The target is a ThiS family protein from Pseudomonadota.

Target sequence: MIKVVLQGSLKAAAGGRSEFALEATNIRQLLDRLGEADPALLPVLERGVAVSIDGQLYRDAWYQAIPPDSEVFLFGKMAGG

Starting minibinder sequence: HLTPEERKEEAKFAAVAILRNAAKHGKLDVEELTYEKLKKAMRERAKEFIEKGMPDGLYFVLRILSVLDQEEIGKELLEEIKEALREYLARD

Predicted complex (target, then binder):
């Protein structure tokens, strides 16, 4: 179970909901599960996100593994718009 | 082609992502964080990311430092980071 915290445009797109608990083993699966949990996030997710796993930051690292019980922090990449 | 405000917002989220783990574990006192301490912490994280070969972390730290280089905007960024960290810590 992965604790996911949304920031910025992702939190706004989720109607102010900032926390999700999802089952995922890598970043691609995490984003898929997040979009399934709240489809309003899909447009922002498609523009790109930065992902923080326990203080480590990733861009476009779709297959980066997520250890169990990690805390994941998401924010939109500065692809404004 | 980011606007100055977009650069500050990106820097805020990146800095929070970098600092939240230390704040959660009591290694960073959010209320004791100053502008100079923030700059020092980011420079130290840049060195760490270089040493460990973590280019995505370095990318974001350099963007944070770029915003902090302008004192007025950097002090605004500090306060926004502190507010965001307070919100994060309050969730638990």
């Amino acid at each position: 179970m992965i604790k996911v915290v949304l920031q910025g445009s992702l939190k706004a797109a989720a109607g102010g909901r900032s926390e999700f608990a999802l089952e995922a083993t890598n970043i691609r699966q995490l984003l898929d599960r997040l979009g399934e949990a709240d489809p309003a996030l899909l447009p922002v997710l498609e523009r790109g996100v930065a992902v923080s796993i326990d203080g480590q930051l990733y861009r476009d690292a779709w297959y980066q593994a997520i250890p169990p019980d990690s805390e994941v922090f998401l924010f939109g990449k500065m692809a404004g718009g | 082609h980011l606007t100055p405000e977009e650069r500050k917002e990106e820097a805020k989220f990146a800095a929070v992502a970098i600092l939240r783990n230390a704040a959660k574990h009591g290694k960073l006192d959010v209320e004791e964080l100053t502008y100079e301490k923030l700059k020092k912490a980011m420079r130290e994280r840049a060195k760490e990311f270089i040493e460990k070969g973590m280019p995505d972390g370095l990318y974001f730290v350099l963007r944070i430092l770029s915003v902090l280089d302008q004192e007025e905007i950097g002090k605004e960024l500090l306060e926004e980071i502190k507010e965001a960290l307070r919100e994060y810590l309050a969730r638990d």

All structures and outcomes described here are computed predictions, and none has been measured.

Trial 1 makes A14D and D56H in the starting binder, the initial parent. A14 grazes target L57 and F75, while D56 lies against target Y58 and holds target R59 by a salt bridge and a backbone hydrogen bond. The pair is predicted to weaken binding and is dropped. No reliable pose emerges, but a charge beside hydrophobic residues and a lost salt bridge are both plausible costs.

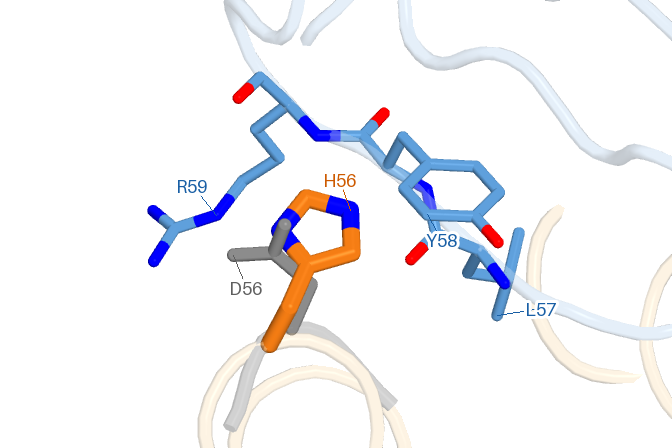
D56H overlaid on the parent's pose, with the old side chain gray, the new one orange and target L57, Y58 and R59 blue. Only one of the repeated predictions is pictured each time, with dashes for its possible hydrogen bonds; the text goes by what most predictions agree on, which may be fewer bonds.

Trial 2 combines L2M and F13T. L2 rests on target M78, and F13, in helix 1, covers target Q7, G8 and F75. The variant ranks lower. Its placement is uncertain, though threonine may be too small and polar to replace the ring.

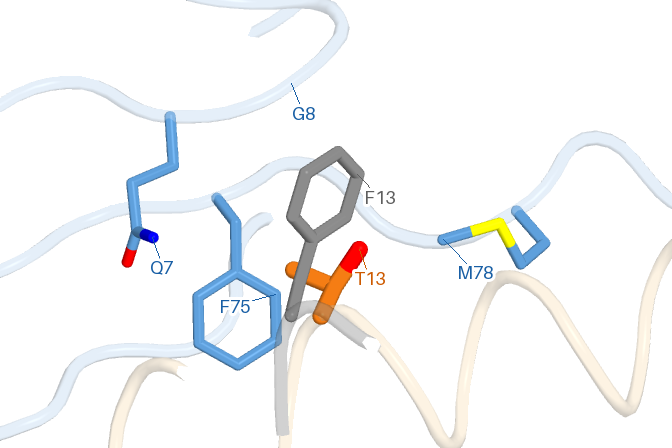
F13T beside target Q7, G8, F75 and M78.

Trial 3 pairs L2R, beside target M78, with G57P, where helix 3 brushes target L57. The variant is predicted to bind worse. It has no dependable pose to inspect, but proline could distort the helix.

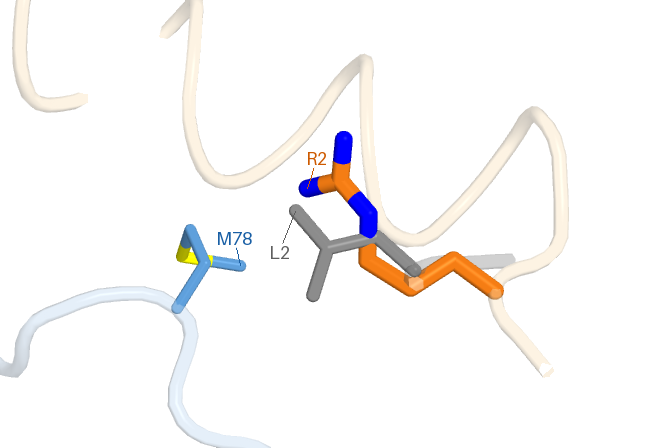
L2R overlaid on the parent's pose, near target M78.

Trial 4 makes F13V, over target Q7, G8 and F75, and R20M. R20 hydrogen-bonds to target S52, forms a salt bridge with target E71 and touches target F73. Predicted binding is about unchanged, so the parent stays. V13 keeps target Q7 and F75, and M20 keeps target F73, suggesting that this packing matters more than the arginine's charge.

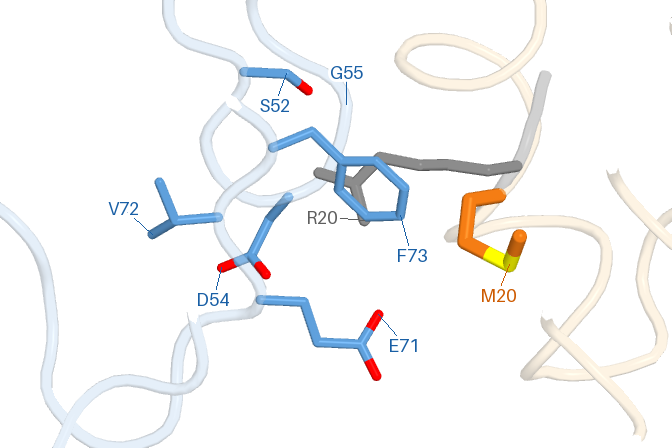
R20M among target S52, E71 and F73.

Trial 5 introduces K24M and D56S, replacing residues that form salt bridges with target E71 and R59, respectively. The mutations are predicted to diminish binding. The variant cannot be placed reliably, and losing both charge pairs is a possible cause.

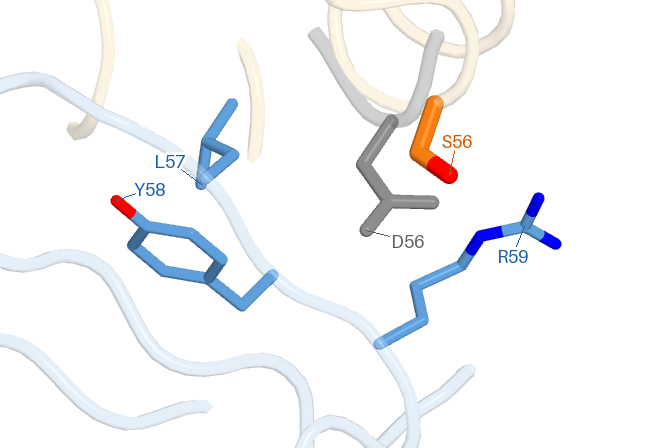
D56S overlaid on the parent's pose, near target L57, Y58 and R59.

Trial 6 makes N21T and R91N. N21 skims target D54, while R91 bonds with target S18 and E19 near the like-charged target K11. The variant ranks about level and is not kept. T21 only brushes target D54 and G55, and N91 has no lasting contact, so R91 seems dispensable.

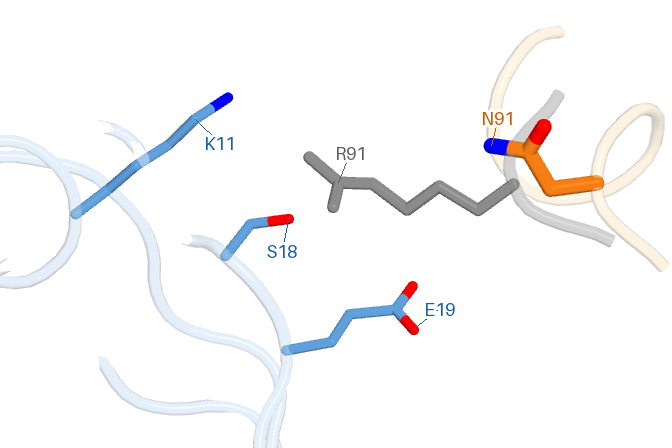
R91N with target K11, S18 and E19.

Trial 7 combines A14I, near target L57 and F75, with F60L, whose original ring nestles among target A50, L57, R59 and F75. The variant ranks lower. Without a trustworthy pose, crowding at binder position 14 and poorer filling at 60 remain conjectures.

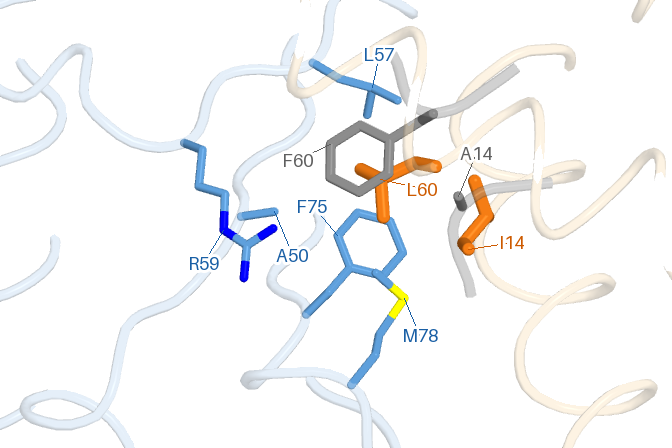
F60L and A14I with target A50, L57, R59 and F75.

Trial 8 makes N21H and F49E, at residues that lightly touch target D54 and Q56, respectively. The variant is predicted to bind far better and becomes the parent. H21 lies against target D54 and G55 and hydrogen-bonds to the former's backbone, while E49 hydrogen-bonds to target Q56. Turning glancing contacts into polar bonds probably helps, though neither mutation is tested alone.

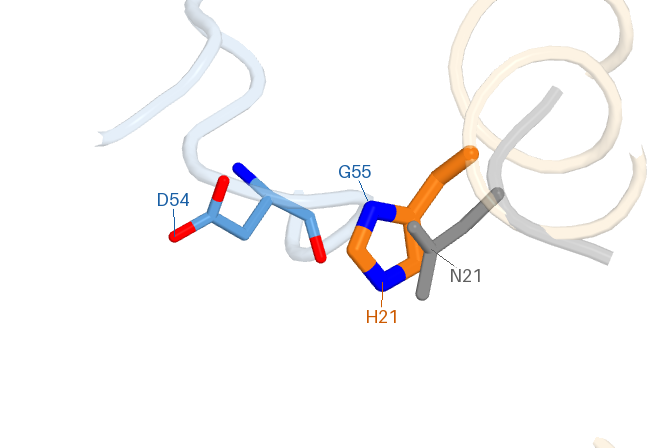
N21H beside target D54 and G55.

Trial 9 introduces A14Y, near target L57 and F75, and Y88H, where helix 4 leans on target V5 and F73. The modelled interface deteriorates. Y14 reaches target L57, but the backbone hydrogen bond between that residue and binder G57 disappears, and H88 retains only target F73. Bulk at binder position 14 may push the backbones apart.

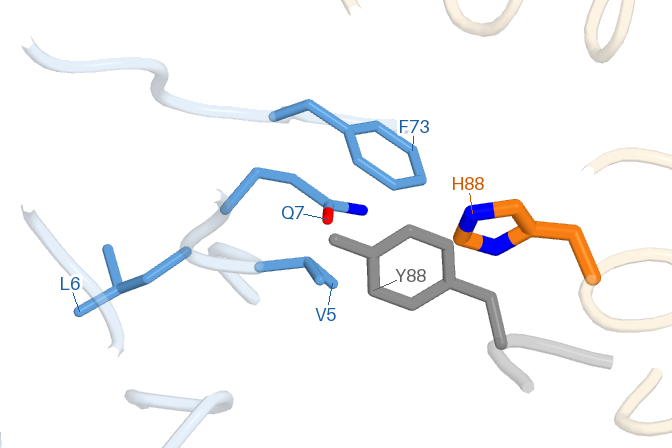
Y88H with target V5, Q7 and F73.

Trial 10 makes R20Y and D92N. R20 contacts target E71 and F73 close to the positive target K3, and D92 grazes target K3 and E19. The pair is predicted to strengthen binding and is carried forward. Y20 rests on target E71 and F73, and N92 hydrogen-bonds to target K3. Relief of charge repulsion, the new bond or both may be responsible.

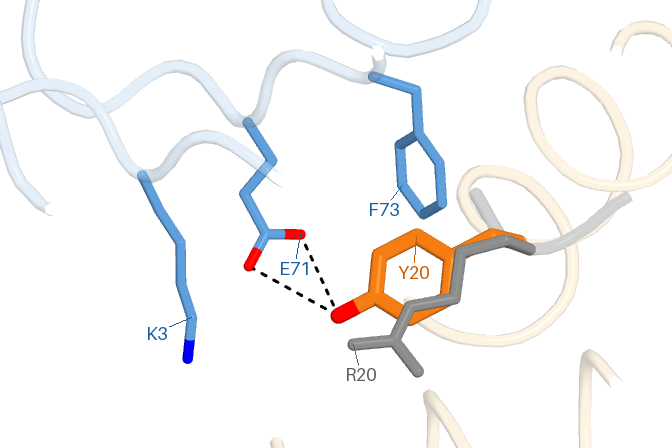
R20Y with target K3, E71 and F73.

Trial 11 introduces V16L and A17R, at residues touching target Q7 and F73, respectively. The variant ranks far lower. L16 has no stable contact, while R17 reaches target S52, L57 and F73 and hydrogen-bonds to target Q7, which loses its bond to the binder's F13 backbone. Arginine is probably too large for this central site.

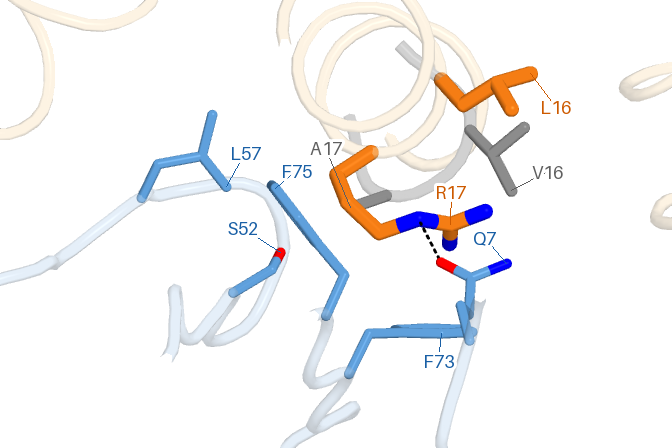
A17R and V16L among target Q7, S52, L57 and F73.

Trial 12 makes Y20S and F60Y. Y20 covers target E71 and F73, and F60 sits among target A50, L57, R59 and F75. The mutations are predicted to boost binding, and both join the parent. S20 still touches target F73, Y60 keeps the same partners, and binder Y88 gains a hydrogen bond to target E71. The smaller serine may make room for that bond, although Y60 could also contribute.

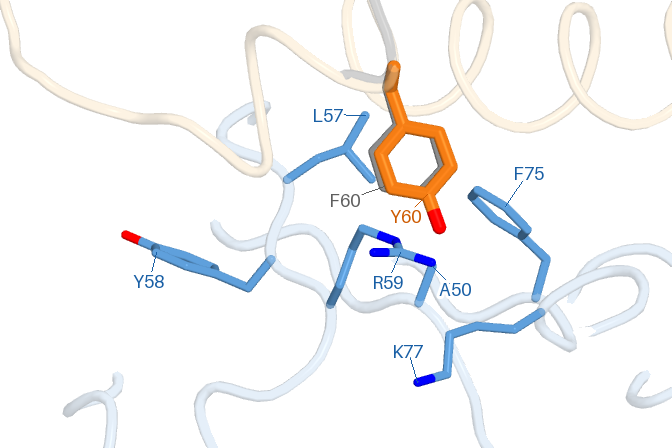
F60Y among target A50, L57, R59 and F75.

Trial 13 combines E10H and K24Y. E10 lies against target M78, and K24 forms a salt bridge with target E71. The modelled interface deteriorates sharply. H10 shifts to target F75, Y24 finds no steady partner, and binder E9 and F13 also release target M78. Losing both the salt bridge and the packing around this methionine is the likely cost.

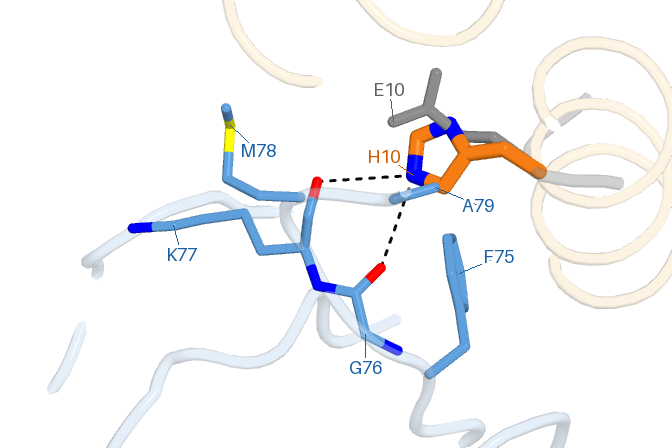
E10H near target F75, K77 and M78.

Trial 14 makes E6W and F13G. E6 skims target M78, while F13 spans target Q7, G8, F75 and M78. The variant is predicted to bind worse. W6 settles on target M78, but G13 keeps only its backbone hydrogen bond to target Q7. The added packing apparently cannot replace the ring, and glycine may also loosen the helix.

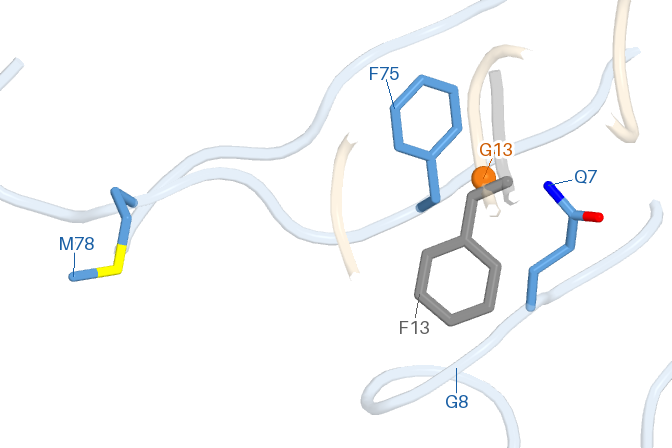
F13G beside target Q7, G8, F75 and M78.

Trial 15 introduces D56E and G57Q. D56 contacts target Y58 and R59, and G57 bonds backbone to backbone with target L57. The pair is predicted to weaken binding greatly. E56 still bonds to the backbone of target R59 but loses its packing there. Q57 hydrogen-bonds to target Q56 and the target L57 backbone, while binder E49 loses its bond to target Q56, suggesting that glutamine displaces a useful partner.

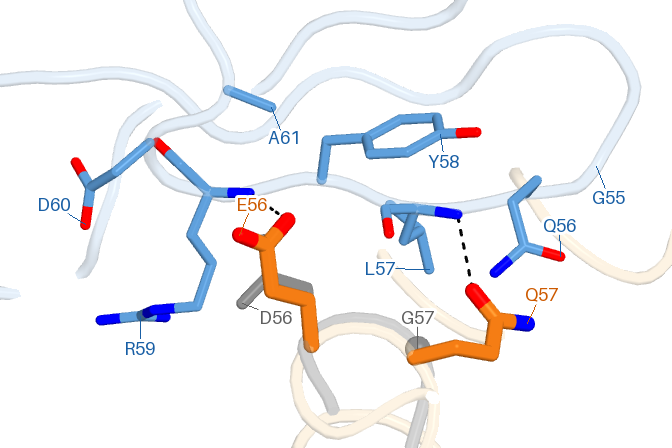
D56E and G57Q with target Q56, L57, Y58 and R59.

Trial 16 makes A17T and N92R. A17 touches target F73, and N92 hydrogen-bonds to target K3 and E19. The variant ranks far lower. T17 adds contacts with target S52 and L57, and R92 forms salt bridges with target E19 and E71 near target K3. These gains do not explain the result, though crowding at binder position 17 or repulsion from the lysine might.

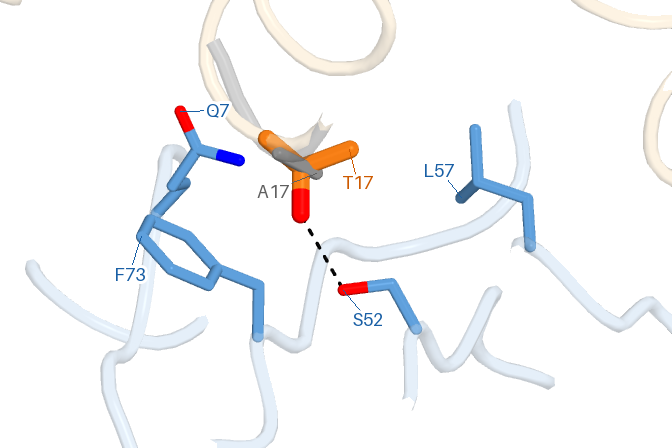
A17T among target Q7, S52, L57 and F73.

The best design is that of trial 12, which differs from the start by R20S, N21H, F49E, F60Y and D92N and is predicted to bind far better.

Final sequence: HLTPEERKEEAKFAAVAILSHAAKHGKLDVEELTYEKLKKAMRERAKEEIEKGMPDGLYYVLRILSVLDQEEIGKELLEEIKEALREYLARN

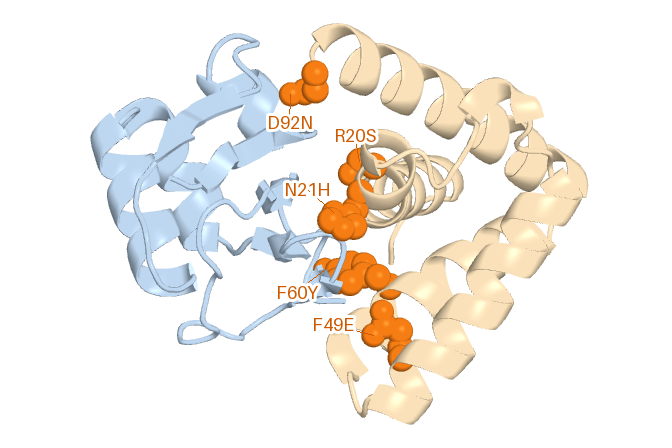
The final complex, with the target pale blue, the binder pale orange and side chains that differ from the start as orange spheres.

Against this target, the predictions favor aromatic packing bordered by polar bonds. Binder F13 and Y60 flank target F75, and binder Y88 covers target F73. Valine appears tolerable at binder position 13, and either phenylalanine or tyrosine suits 60. Around them, the favored binder residues are H21 for target D54, E49 for target Q56, K24 for target E71 and D56 for target R59, with a small neutral residue at 20 and asparagine at 92 near target K3. Packing around target M78 also appears worth preserving.

The predictions disfavor enlarging binder A14, A17 or G57, placing glycine or threonine at 13, and replacing K24 or D56. Because every mutation came with a partner, these preferences for individual positions remain inferences.